# An antibody Fv against a bacterial GCN5-related N-acetyltransferase

The target acetyltransferase: MYIRIAIDDDLNALATLFDEYRMCLGRESNLKDCKAFIQARLFENDSVIFLAFKSDVPVGFIQLFPSYSTILLKPLWYFDDLFVLEDYRGSGIATALVAKAKELADEAQVVAVRRDNIEGEGFLLI

The starting Fv: VH: QVQLQQPGSELVRPGASVKLSCKASGYNFGSRTMHWVKQRPGQGLEWIGNILIWKGIINYNEKFKRKATLTVDTSSNTAYMELSSLTSEDSAVYFCTVGLLAYWGQGTSVTVSS VL: DVVMTQTPLSLPVSLGDQASISCRSSQSTESLGGIIQIHWYLQKPGQSPKLLIYKISNRFSGVPDRFSGSGSGTDFTLKISRVEAEDLGVYFCSQSTLISHTFGGGTKLEIK

Predicted structure:
């Protein structure tokens, strides 16, 4: 298993994973809009996406966004988008993706949190 | 074609506030990050902050956190920046910019004068 | 805070000369797992800045191939192989992360 930051050449792989993620959440497939969204994220560098591979096959991702903590009055990084293909779940890929996100946040000296979905916005420290 | 339309100038008094507009066209406004940049002679370009519109996330340069307030109106494809408690140090050209700071408005020249 | 230092502050040239502008970052682009990116902008007199080079060496759409960017670590260079009149103006480097953008002080490319 190998994890790295996604690059421009990963557009098609990421768009496919994002489309699968959205479908698991009950949305209809829309690969065209997923490509457009991911292309903007990769070009504009307004988020970080880690891409996980098994045997050179992309199998999951985590997406981090910059935000601001009202409680701490300082910058933080958060995610609420974490996905692993169903056939690859239960093998530690999601845990490894979260660990990479925390490692990057620690190096940047910011707090990394998971967005809490209860009644909208909230955060859990990771 | 990406276009960002800004008014050319604003003359304001010390201690007042001003709300600068940036009307966007030619792209999906809600899916791109909008940035604001200040330019004074001798200090070059300063990034003020951005809005990730689709997430509703606003980030500020710490220097501008108590000076600038960023908002958007998605129904009119317009971004706004309000500058408060104006002083002569706020006299500058203010740009909106999108797409990795690739597409820029023409800038609004703010003059703070008694 | 990240500091971007550009040299020279002024670069007088004759048309057709090669020009080289340097930018040094106080923070290595090899830190933070690759989220730190370096870009170059040109601001012509009376105009808004325009993106020339993004992510160290990629030419933005419509930028002539006489512009090239290079560098690693803390040291980055913009080169113009043959200066044309439309290239005159102030060049800015910048460093971006997820939460900030920082510009260099600018280099004025002007006729001797």
């Amino acid at each position: 298993m190998y994890i790295r930051i996604a690059i421009d050449d990963d557009l098609n792989a990421l768009a496919t994973l994002f489309d699968e993620y959205r479908m698991c959440l009950g949305r209809e497939s829309n690969l065209k809009d997923c490509k457009a969204f991911i292309q903007a994220r990769l070009f504009e560098n307004d988020s970080v996406i880690f891409l996980a591979f098994k045997s050179d096959v992309p199998v999951g991702f985590i997406q981090l966004f910059p935000s601001y903590s009202t409680i701490l009055l300082k910058p933080l990084w958060y995610f609420d988008d974490l996905f692993v293909l169903e056939d690859y779940r239960g093998s530690g890929i999601a845990t490894a993706l979260v660990a990479k996100a925390k490692e990057l946040a620690d190096e940047a000296q910011v707090v990394a949190v998971r967005r809490d979905n209860i009644e909208g916005e909230g955060f859990l420290l990771i | 074609q990406v276009q960002l339309q800004q008014p050319g100038s604003e003359l304001v008094r010390p201690g007042a506030s001003v709300k600068l507009s940036c009307k966007a066209s030619g792209y999906n406004f809600g899916s791109r990050t909008m940035h604001w940049v200040k330019q004074r002679p001798g200090q070059g370009l300063e990034w003020i902050g951005n809005i990730l519109i689709w997430k509703g996330i606003i980030n500020y340069n710490e220097k501008f956190k108590r000076k600038a307030t960023l908002t958007v109106d998605t129904s009119s494809n317009t971004a706004y920046m309000e500058l408060s408690s104006l002083t002569s140090e706020d006299s500058a050209v203010y740009f909106c910019t999108v797409g990795l700071l690739a597409y820029w408005g023409q800038g609004t020249s703010v003059t703070v004068s008694s | 805070d990240v500091v971007m230092t550009q040299t020279p502050l002024s670069l007088p040239v004759s048309l057709g000369d090669q020009a080289s502008i340097s930018c040094r970052s106080s923070q290595s682009t090899e830190s933070l797992g690759g989220i730190i990116q370096i870009h170059w902008y040109l601001q012509k007199p009376g105009q808004s800045p325009k993106l020339l080079i993004y992510k160290i060496s990629n030419r933005f759409s419509g930028v002539p191939d006489r512009f090239s960017g290079s560098g690693s670590g803390t040291d980055f260079t913009l080169k113009i192989s043959r200066v044309e009149a439309e290239d005159l103006g102030v060049y800015f480097c910048s460093q971006s992360t997820l939460i900030s953008h920082t510009f260099g002080g600018g280099t004025k490319l002007e006729i001797k």

The site centred on the target's F43, E44, N45 and D46, flanked by helices and by strand residues including V48, F65 and W77. Binder residues are marked VH or VL and numbered sequentially along each chain; unmarked residues belong to the target. All structures and outcomes were computed, and none had experimental support. Each round was compared with the parent, the best design up to that point.

## The flanking helices

Round 1 made two VL replacements, L to F at position 32 and G to P at position 33. The predicted interaction was preserved, and the parent stayed. VL F32 still lay against E107 and A108 but lacked the leucine's backbone hydrogen bond to E107, while VL P33 merely grazed I5.

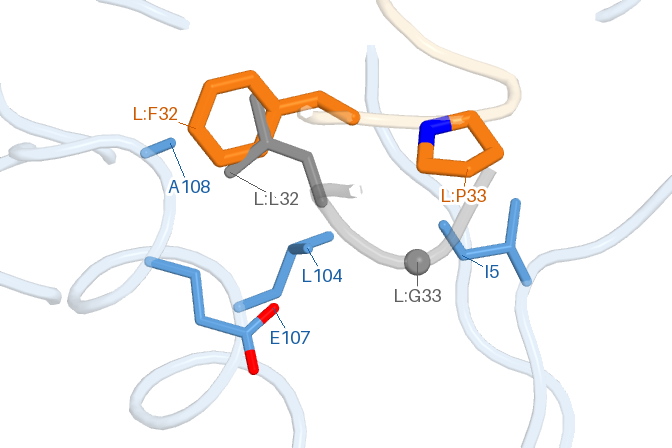
VL L32F and G33P near target I5, L104, E107 and A108, with old side chains gray, new ones orange and target residues blue. Only one of the repeated predictions is pictured each time, with dashes for its possible hydrogen bonds; the text follows the consensus of the predictions, so the two can differ.

Round 2 changed S to I at VH position 31. This variant was expected to bind more strongly and became the parent. Isoleucine retained serine's backbone hydrogen bond to R41 and added packing against A36 and F37. Covering these nonpolar side chains probably supplied the gain.

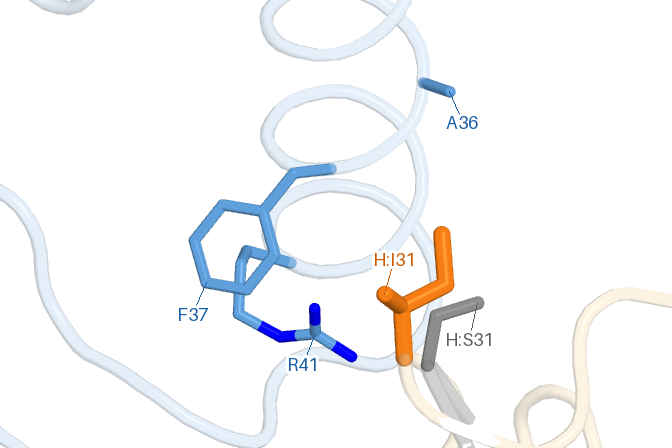
VH S31I beside target A36, F37 and R41.

## F43, E44 and the adjoining loop

Round 3 changed G to R at VH position 99. The prediction judged this inconsequential, and it was dropped. Like glycine, arginine only brushed F43 and E44, forming no salt bridge despite the nearby acid.

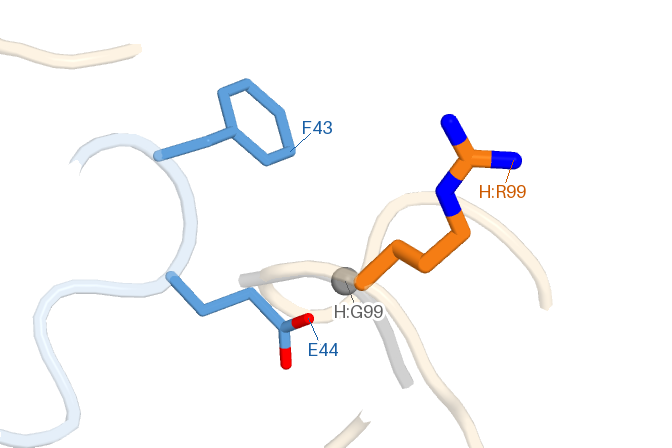
VH G99R near target F43 and E44.

Round 4 combined G to E at VH position 99 with L to G at VH position 100. With both in place, modelled binding was about the same, so the parent remained. Glycine gave up leucine's packing on F43 and E44, but VH E99 now rested on F43, perhaps compensating.

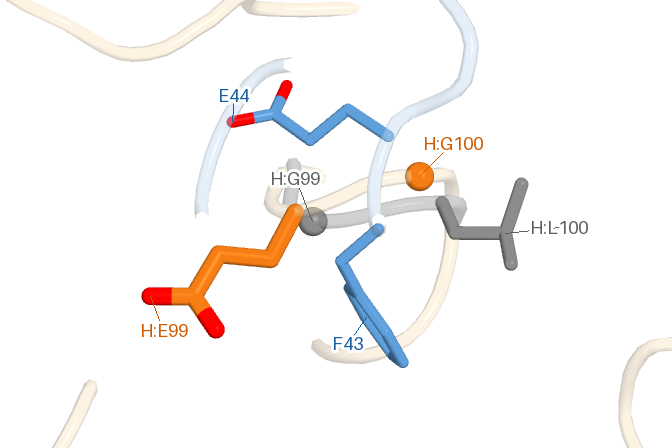
VH G99E and L100G beside target F43 and E44.

Round 5 paired L to V at VH position 100 with L to Y at VL position 98. Set against the parent, the variant was a weaker predicted binder and was discarded. The shorter valine reached F43 but not E44. Tyrosine kept D46, V48, P66 and W77 but lost S47, possibly fitting that hollow less well than leucine.

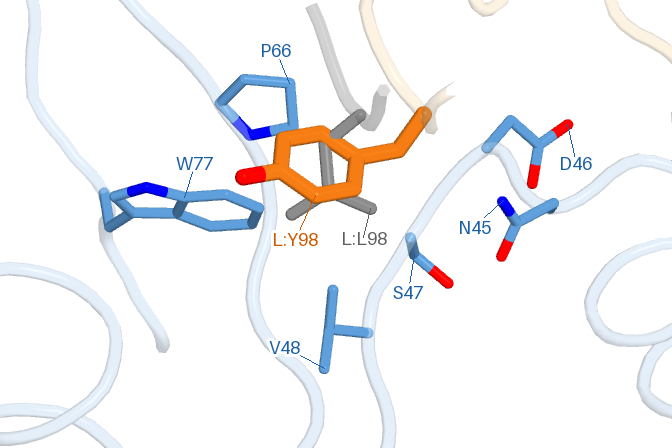
VL L98Y among target N45, D46, S47, V48, P66 and W77.

Round 6 introduced L to F at VH position 52, I to Y at VL position 35 and K to W at VL position 55. Predicted binding fell sharply, and the parent was kept. VH F52 shifted from F65 to D46 and P66, and VL Y35 traded W77 for V48. VL W55 lay against L42, F43 and N45 but forfeited lysine's salt bridge to D8 and hydrogen bond to the L42 backbone. Those polar losses were a plausible cause, though not an isolated one.

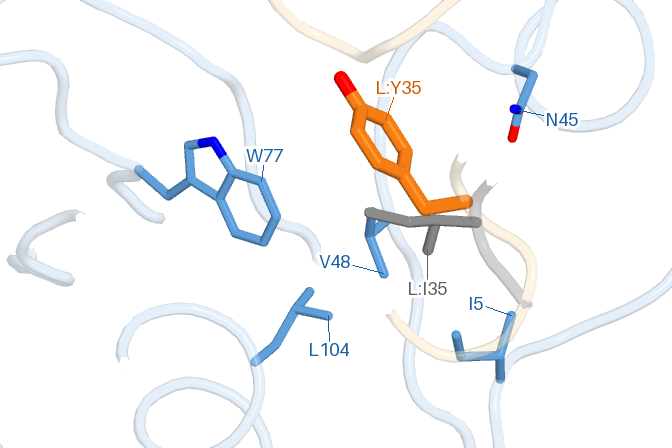
VL I35Y with target I5, N45, V48, W77 and L104.

Round 7 changed I to L at VL position 35 and I to T at VL position 99. The modelled interaction was strengthened, and both were carried forward. VL L35 kept the backbone hydrogen bond to N45 and extended its packing from W77 to I5, V48 and L104, while VL T99 preserved contact with P66. Leucine's branching, farther from the backbone, may have suited this hydrophobic patch, although neither replacement was tested alone.

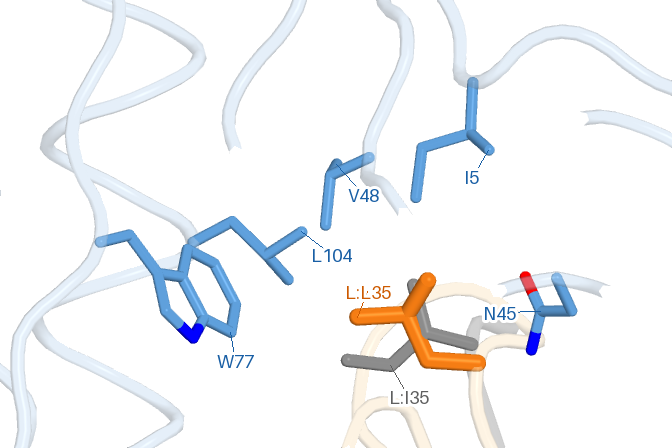
VL I35L with target I5, N45, V48, W77 and L104.

Round 8 brought L to F at VH position 100, Q to H at VL position 37 and Y to V at VL position 54. Far weaker binding was predicted, and the set was rejected. VL H37 gained a hydrogen bond to N45, but VH F100 moved from F43 toward N45, VL V54 lost tyrosine's contact with F43, and VL K55 released the F43 backbone. Uncovering F43 from several sides probably outweighed the new bond.

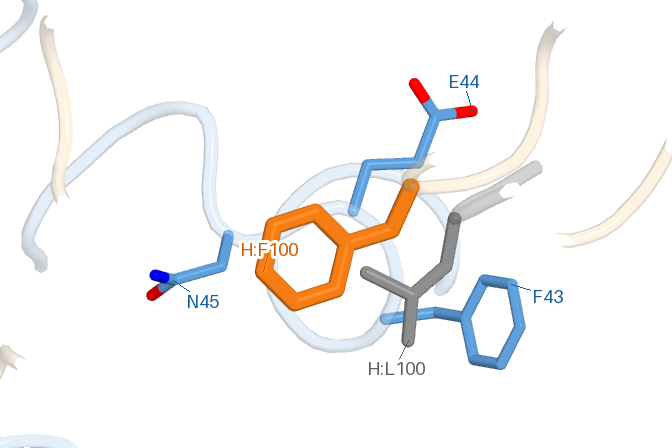
VH L100F beside target F43, E44 and N45.

Round 9 combined G to S at VH position 99, L to V at VH position 100 and F to L at VL position 60. The computed verdict was strongly detrimental, leaving the parent in place. Both new VH residues touched F43 and made backbone hydrogen bonds to E44, but VH T33 lost its own bond to E44. VL L60 no longer reached F43, and VL K55 again lost the F43 backbone. The new bonds apparently could not replace the old arrangement.

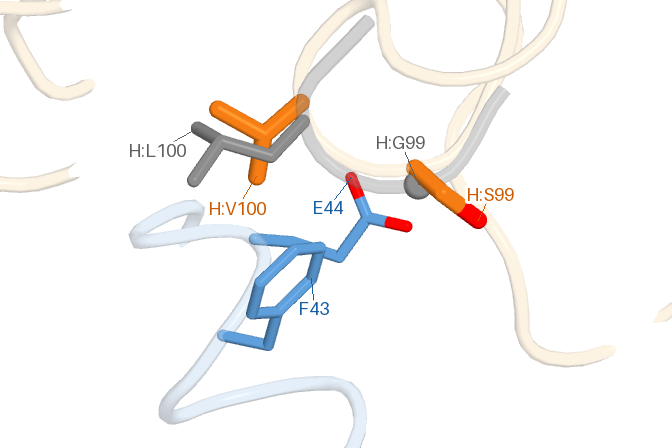
VH G99S and L100V beside target F43 and E44.

Round 10 introduced R to H at VH position 32, G to M at VH position 99 and Y to S at VL position 54. Together they gave stronger predicted binding and a new parent. VH H32 kept the packing on A40 and E44, with a hydrogen bond to E44 replacing the salt bridge. VH M99 and VL S54 only skimmed F43, and VL K55 lost its bond to the F43 backbone. The contacts did not explain the gain, but they suggested that neither that bond nor the tyrosine was essential.

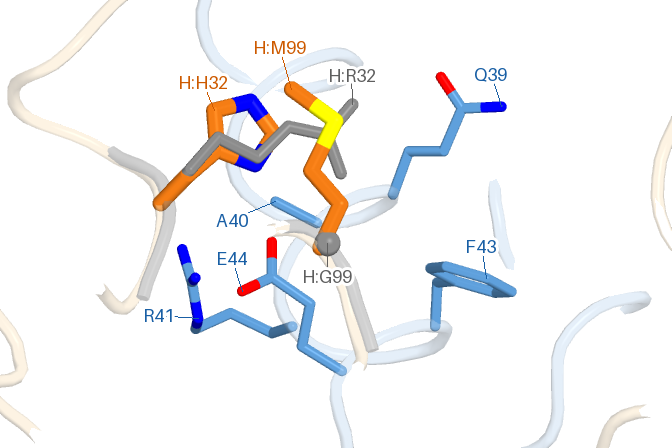
VH R32H and G99M near target Q39, A40, R41, F43 and E44.

Round 11 changed T to S at VH position 33. The variant was an equivalent binder in the model and was not adopted. Serine reproduced both hydrogen bonds, to E44 through its backbone and to D46, so threonine's methyl group seemed dispensable.

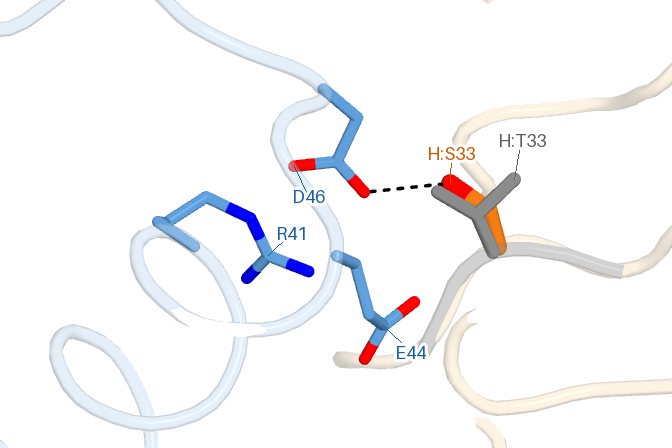
VH T33S with target R41, E44 and D46.

## The strands and their surroundings

Round 12 made three replacements: L to N at VH position 52, F to L at VL position 60 and L to I at VL position 98. Predicted binding went down, and the parent stayed. Polar VH N52 lost leucine's packing on D46 and scarcely met F65, while VL L60 again fell short of F43. VL I98 added N45 and P66 to its contacts, making the other two replacements the likelier culprits.

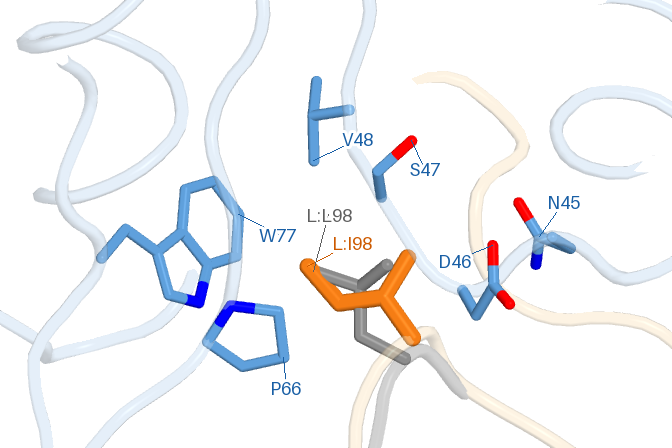
VL L98I among target N45, D46, S47, V48, P66 and W77.

Round 13 changed L to P at VL position 35 and Q to R at VL position 37. The modelled interaction was weakened, and neither was kept. VL R37 still lay against N45, but proline abandoned I5, V48, W77 and L104 and lost the backbone hydrogen bond to N45. Its compact ring and missing amide hydrogen offered a likely explanation. Nearby, VL L32 also lost A108 and its bond to E107.

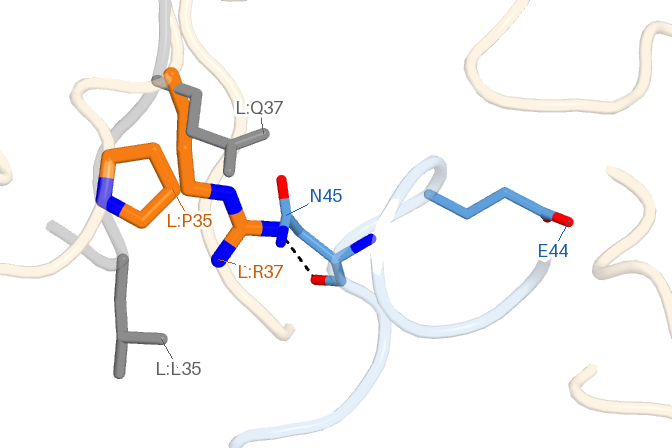
VL L35P and Q37R near target E44 and N45, with the old binder laid onto the new pose.

Round 14 paired I to L at VH position 57 with L to P at VL position 32. Binding was expected to be on par with the parent, which was retained. VH L57 held F65 and Y78 while exchanging P66 for S67. VL P32 largely withdrew from L104, E107 and A108, a loss perhaps offset by new contacts from VH N59 to S67 and VH K65 to Y68.

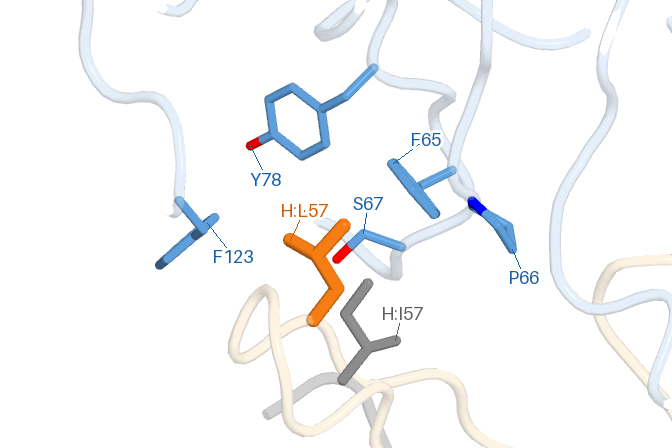
VH I57L beside target F65, P66, S67, Y78 and F123.

## The whole interface

The best design was that of round 10, predicted to bind far better than the start through a confidently modelled interface. It carried I31, H32 and M99 in VH, and L35, S54 and T99 in VL.

Its sequence: VH: QVQLQQPGSELVRPGASVKLSCKASGYNFGIHTMHWVKQRPGQGLEWIGNILIWKGIINYNEKFKRKATLTVDTSSNTAYMELSSLTSEDSAVYFCTVMLLAYWGQGTSVTVSS VL: DVVMTQTPLSLPVSLGDQASISCRSSQSTESLGGLIQIHWYLQKPGQSPKLLISKISNRFSGVPDRFSGSGSGTDFTLKISRVEAEDLGVYFCSQSTLTSHTFGGGTKLEIK

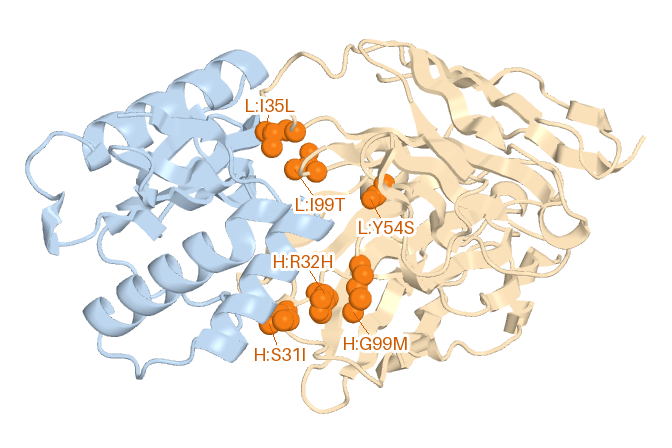
The final complex, with the target pale blue, the binder pale orange and side chains that differ from the start as orange spheres.

The predictions favored aliphatic side chains on the target's nonpolar patches: VH I31 on A36 and F37, VH L52 on F65, and VL L35 and L98 around V48 and W77. VL F60 and VH L100 covered F43, although glycine at VH 100 was tolerated alongside VH E99. Polar anchoring came from a small hydroxyl residue at VH 33 facing D46, VH H32 facing E44, VL K55 facing D8 and the VL 35 backbone facing N45. VH W54 on F37 and F65, and VH K55 paired with D80, were never varied.

VL 32 and VH 99 accepted varied side chains. The predictions disfavored combinations that put proline at VL 35, shortened VL F60, removed the charge of VL K55, or placed aromatic rings at VH 52, VH 100, VL 35 or VL 98, though none of these replacements was tested alone.